A phenylalanine on a strand of the target, large ribosomal subunit protein uL24, was the landmark of this site, with side chains from both helices of a 63-residue minibinder gathered around it. The structures and outcomes here were all computed rather than measured, so every effect on binding should be read as a prediction.

Target sequence: MIKLKVKKGDEVVIITGKYKGKKGKVLKVFPEENTVVVSGVNLVKKHTKPNKMSEGGIITQESPIHISNIAHIDPKTGNPTKVAFKFLEDGSKVRVAKKSGEIIGKVGNNVKV

Starting binder, the first running best: GYDREAVLKKLRKIERRAESIMYDLDFIENQLTSLEKRQIVAEMYNDVDDLWIDVMRMILHLE

A model of the two together, with the target as the first chain:
Amino acid sequence: MIKLKVKKGDEVVIITGKYKGKKGKVLKVFPEENTVVVSGVNLVKKHTKPNKMSEGGIITQESPIHISNIAHIDPKTGNPTKVAFKFLEDGSKVRVAKKSGEIIGKVGNNVKV
Amino acid sequence: GYDREAVLKKLRKIERRAESIMYDLDFIENQLTSLEKRQIVAEMYNDVDDLWIDVMRMILHLE
Repeated sequence: MIKLKVKKGDEVVIITGKYKGKKGKVLKVFPEENTVVVSGVNLVKKHTKPNKMSEGGIITQESPIHISNIAHIDPKTGNPTKVAFKFLEDGSKVRVAKKSGEIIGKVGNNVKV
Repeated sequence: GYDREAVLKKLRKIERRAESIMYDLDFIENQLTSLEKRQIVAEMYNDVDDLWIDVMRMILHLE
């Protein structure tokens, strides 16, 4: 399975389709489908059924979009960017915005002592 | 005027091949212990990942 450079919490912009130009935070990543859920993007209506605990109704929720439709937002410039893996001098692996070199976040899990 | 289906078929082939290369590069990176060598392999991975993304974007554009 490919290690996706996109992670939950990343800021992204939609670069094609109906939502082109919209920005949002990644809510969930589906690495096996190469899709993500982005806050406020690809909203669909869902009918919920009534039960004893709720009236039911219509809710709006985000549906997955393919990673080819998104780009990361460079935290320094605010422009769309590609992402690179980079090793820091302490040996940690980070994701950086390719043009600016700004760190977007860590790749690995917390260090266990 | 071009053979859209043949172009898409080649692009999908390139997509699969790039993914396979990325998988192999990730394996190699994890085997290496030298930070310098791991960084070199990470740069190769980054180049193939850029291609992989661009190929998927081209497929989306042509579909």

## Variant 1: N30Y/W52Y

N30Y/W52Y was predicted to be harmful and was dropped. On binder helix 2, W52 had rested against target I2, L4, N34 and I67, whereas tyrosine made only a hydrogen bond to N34. Position 30, on helix 1, had no stable contact either way, so lost nonpolar packing at 52 was the likelier cause.

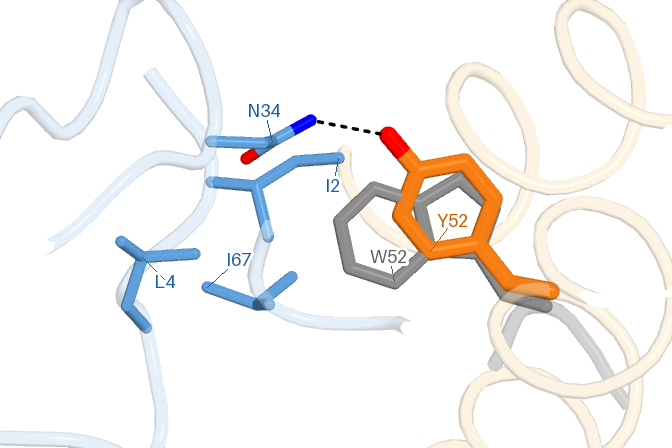
W52Y, with the old side chain in gray, the new one in orange, and target I2, L4, N34 and I67 in blue. Throughout, dashed lines are the polar contacts of just the one model drawn; some don't hold up in repeat predictions, and the text doesn't count them.

## Variant 2: A42L/N46S

Predicted affinity was lower with A42L/N46S, so the start remained the running best. On helix 2, leucine extended alanine's contact with target F87 to F85 and K93. Serine still hydrogen-bonded to target K5 and the F85 backbone but lost asparagine's packing against F85. Either crowding at 42 or shorter reach at 46 could have been responsible.

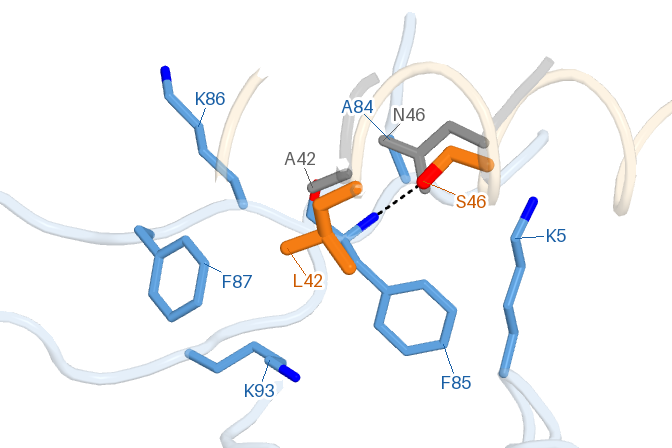
A42L and N46S beside target K5, A84, F85, F87 and K93.

## Variant 3: D50W

D50W was predicted to be harmless but brought no gain and was not kept. This helix 2 position traded a salt bridge with target K98 for packing against K82, V83, A84 and K98, plus a hydrogen bond to the V83 backbone. The added surface may simply have offset the lost charge pair.

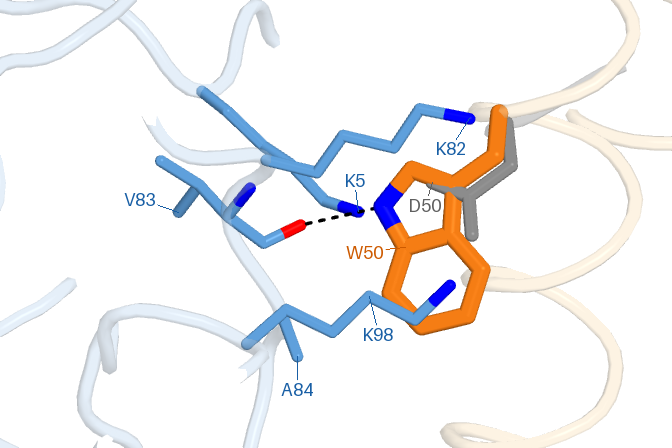
D50W among target K82, V83, A84 and K98.

## Variant 4: Y23L/R38L

Y23L/R38L was superior by the score and became the running best. On helix 1, tyrosine had only grazed target M1 and I2, while leucine settled against both. On helix 2, L38 kept arginine's contact with target F87 and added V111. Elsewhere, binder I53 met target S68, and binder D54 lost its salt bridge to target K82. Both leucines plausibly suited their nonpolar partners, though neither was tested alone.

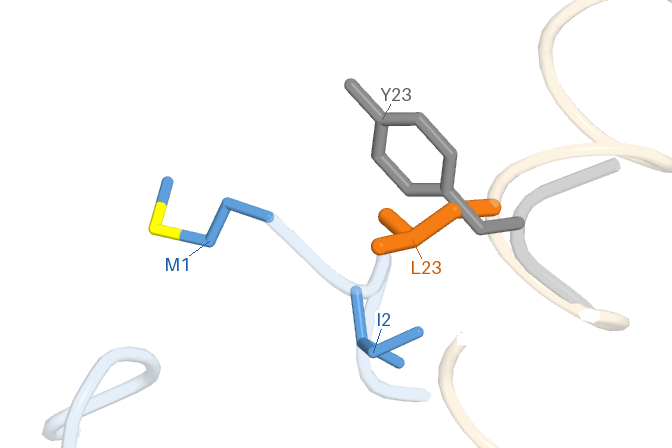
Y23L next to target M1 and I2.

## Variant 5: L35V/N46W

L35V/N46W was far less likely to bind, by the model, and was discarded. On helix 2, L35 had touched target F87, L88 and E89, and N46 had hydrogen-bonded to target K5 and the F85 backbone. The variant could not be placed reliably, leaving its contacts unknown. A bulky ring may not have fitted asparagine's polar niche, but the shorter valine could also have contributed.

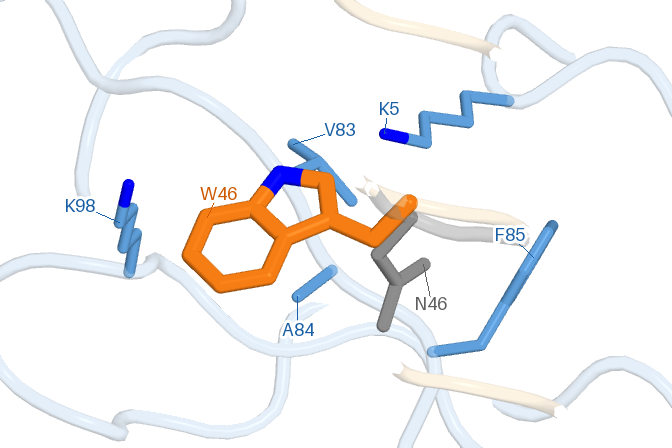
N46W with target K5, A84 and F85.

## Variant 6: L38K/L60N

L38K/L60N left predicted affinity about level, and the running best stood. Lysine retained target F87 but lost V111. Near the end of helix 2, position 60 exchanged packing against target H66 for a hydrogen bond to N69. Binder D54 regained its salt bridge to target K82, while binder I53 and R57 lost contacts with target S68, so the changes may have cancelled.

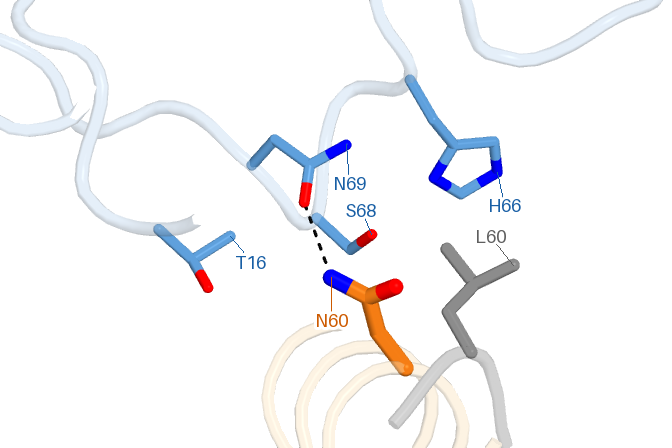
L60N near target H66, S68 and N69.

## Variant 7: E19F

E19F was expected neither to help nor to hurt and was set aside. Glutamate and phenylalanine both leaned on target I2 from helix 1, and the ring found no additional partner.

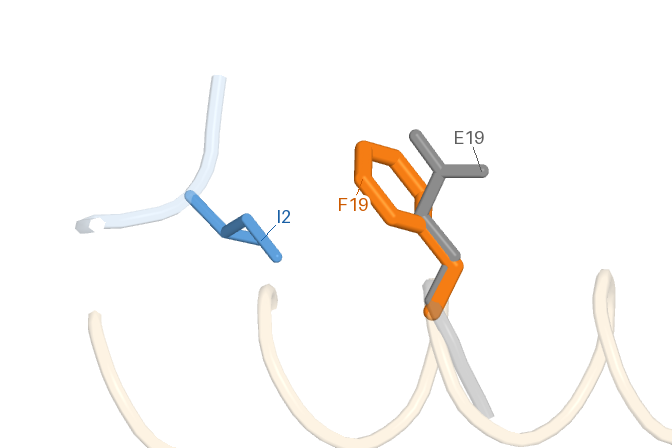
E19F alongside target I2.

## Variant 8: Q39N

Predicted affinity was higher with Q39N, which was carried forward. On helix 2, asparagine preserved glutamine's hydrogen bond to the backbone of target F87 and also packed against that residue. The shorter amide probably allowed a snugger fit along the strand, although binder L38 lost touch with target V111.

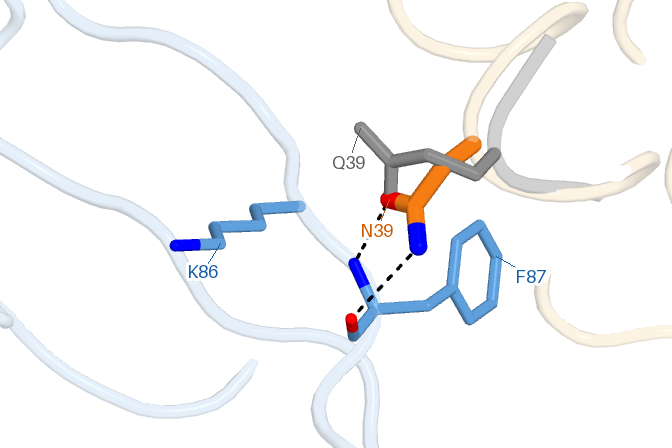
Q39N beside target K86 and F87.

## Variant 9: M22Y/W52L

M22Y/W52L was expected to hurt badly and was not kept. Position 22, on helix 1, contacted target I2 before and after. Leucine at 52 also held I2 but gave up target L4, N34 and I67, and new polar contacts with target K3 elsewhere did not compensate. As with tyrosine at 52, losing the broad indole surface was the likely cost, though the paired mutation left some doubt.

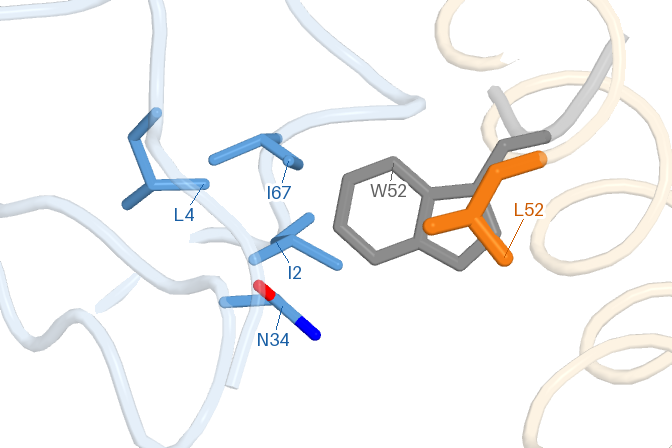
W52L with target I2, L4, N34 and I67.

## Variant 10: L38K/L60N

Made on the running best that now carried N39, L38K/L60N was inferior by the score and was dropped. K38 still lay against target F87, and N60 replaced packing against target H66 with hydrogen bonds to S68 and N69. Binder L35 shifted from target L88 to G91, and binder I53 left target S68. These contacts did not clearly explain why a previously neutral pair fared worse here.

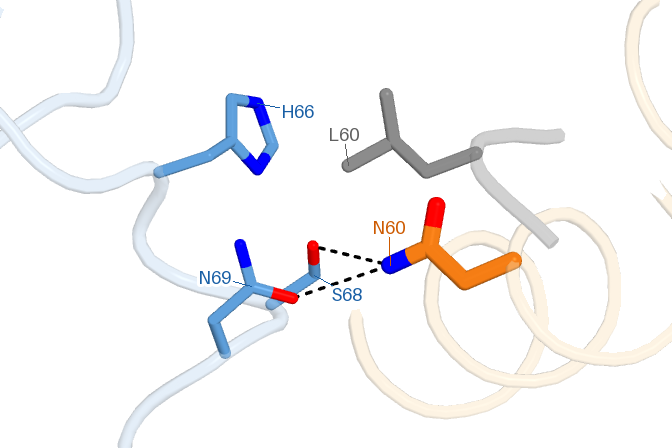
L60N among target H66, S68 and N69.

## Variant 11: A42V/D54P

A42V/D54P was predicted to be helpful and became the running best. Valine added target F85 to alanine's contact with F87. Position 54, also on helix 2, had no lasting target contact as either residue. Binder D26 gained a salt bridge to target K3, and binder Y45 a hydrogen bond to its backbone. Valine may have filled a gap, or proline, which often bends helices, may have adjusted the binder's shape.

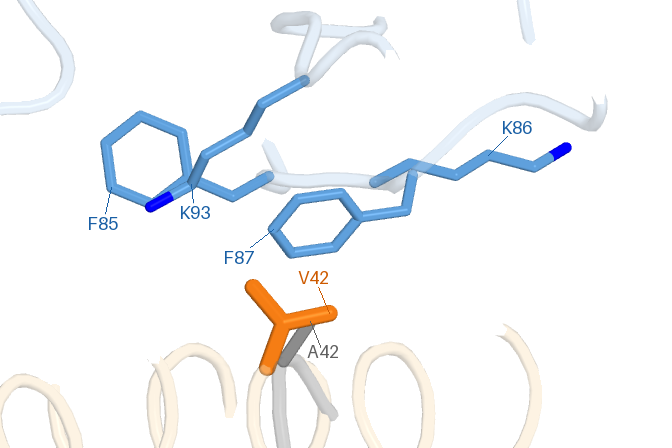
A42V beside target F85, K86, F87 and K93.

## Variant 12: M56I

With M56I the design was less likely to bind, by the model, so methionine stayed. This helix 2 position kept target H66 but moved from I67 to S68, and binder W52 lost target L4. The branched isoleucine perhaps lacked the reach and flexibility to complete the nonpolar cluster around the tryptophan.

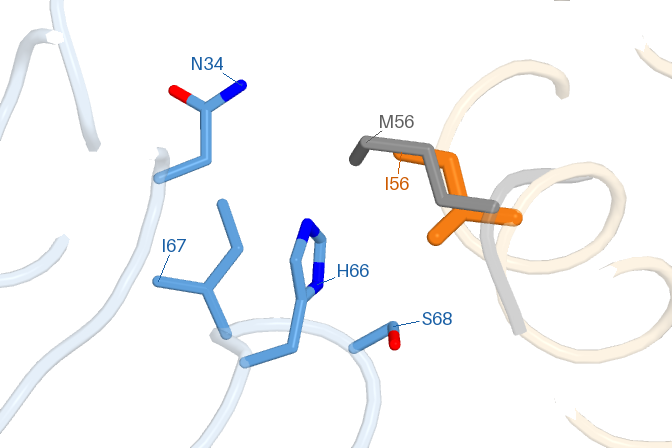
M56I near target H66, I67 and S68.

## Variant 13: L38V

L38V was roughly equal to the running best by the score and was not adopted. Both side chains touched target F87, suggesting that a smaller nonpolar group sufficed.

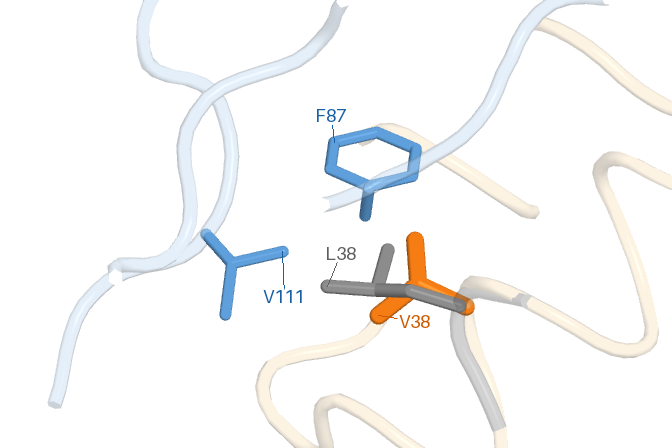
L38V with target F87 and V111.

## Variant 14: V42F/D50W

Predicted affinity was much lower for V42F/D50W, which was discarded. Phenylalanine reached beyond target F85 and F87 to K86 and K93. Tryptophan again traded the salt bridge with target K98 for broader packing and a backbone hydrogen bond. Because D50W alone had been neutral in the starting design, excess bulk at 42 was the stronger suspect.

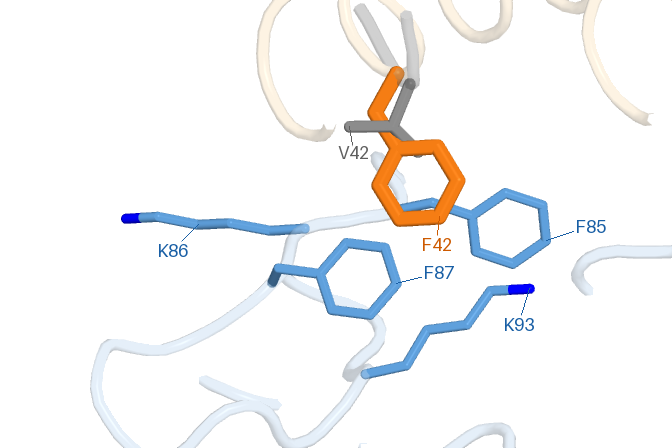
V42F among target F85, K86, F87 and K93.

## Variant 15: N46I/D50E

N46I/D50E was predicted to be very harmful, leaving the running best in place. Glutamate preserved the salt bridge with target K98. Isoleucine lay against target A84 and F85 but lost the hydrogen bonds to K5 and the F85 backbone. Nonpolar packing apparently could not replace those bonds, although the mutation was not isolated.

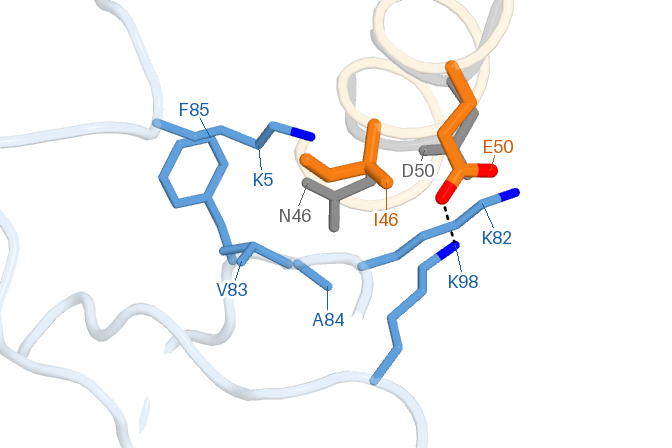
N46I and D50E with target K5, A84, F85 and K98.

## Variant 16: V42A/E43D

V42A/E43D was about as likely to bind, by the model, as the running best and was not kept. Alanine retained target F87 but lost F85, and its helix 2 neighbor at 43 lost a faint contact with F85. This cast doubt on valine alone explaining the gain from A42V/D54P.

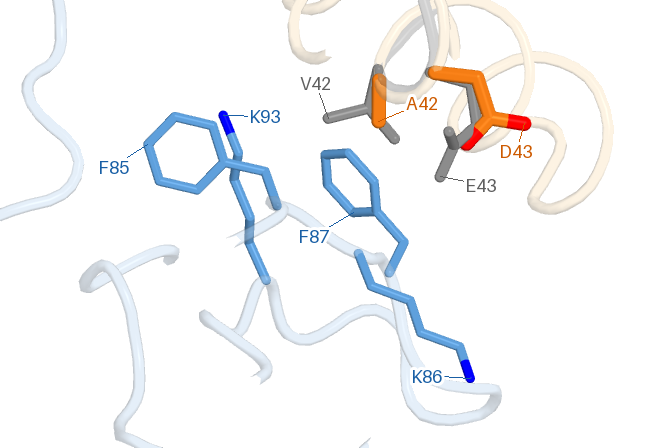
V42A and E43D near target F85, K86 and F87.

## The overall best

Variant 11, carrying Y23L/R38L/Q39N/A42V/D54P, was the overall best. It was far superior to the start by the score, and its interface was modeled with confidence.

Final sequence: GYDREAVLKKLRKIERRAESIMLDLDFIENQLTSLEKLNIVVEMYNDVDDLWIPVMRMILHLE

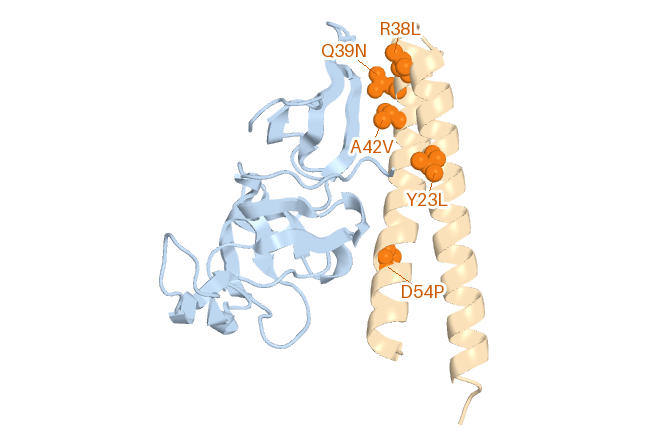
The final complex, with the target in pale blue, the binder in pale orange and side chains that differ from the start as orange spheres.

## What the predictions favored

The predictions favored covering two nonpolar patches. At one, binder W52 spanned target I2, L4, N34 and I67, flanked by binder M56, M22 and L23. At the other, target F87 was surrounded by modest aliphatic side chains: leucine at binder position 35, leucine or valine at 38, and valine or alanine at 42.

Along the target strand, the preferred residues were asparagines at binder positions 39 and 46, hydrogen-bonded to the backbone of target F87 and F85. Binder D26, E29, D49 and D50 paired with target K3, K93, K5 and K98, respectively, though the charge at 50 was replaceable in the starting design.

Changes to avoid, judged mostly from paired mutations, were shrinking binder W52, replacing N46, placing leucine or phenylalanine at 42, and putting isoleucine at 56. L38K/L60N was neutral at best, and aromatic rings at 19 or 50 brought no predicted benefit.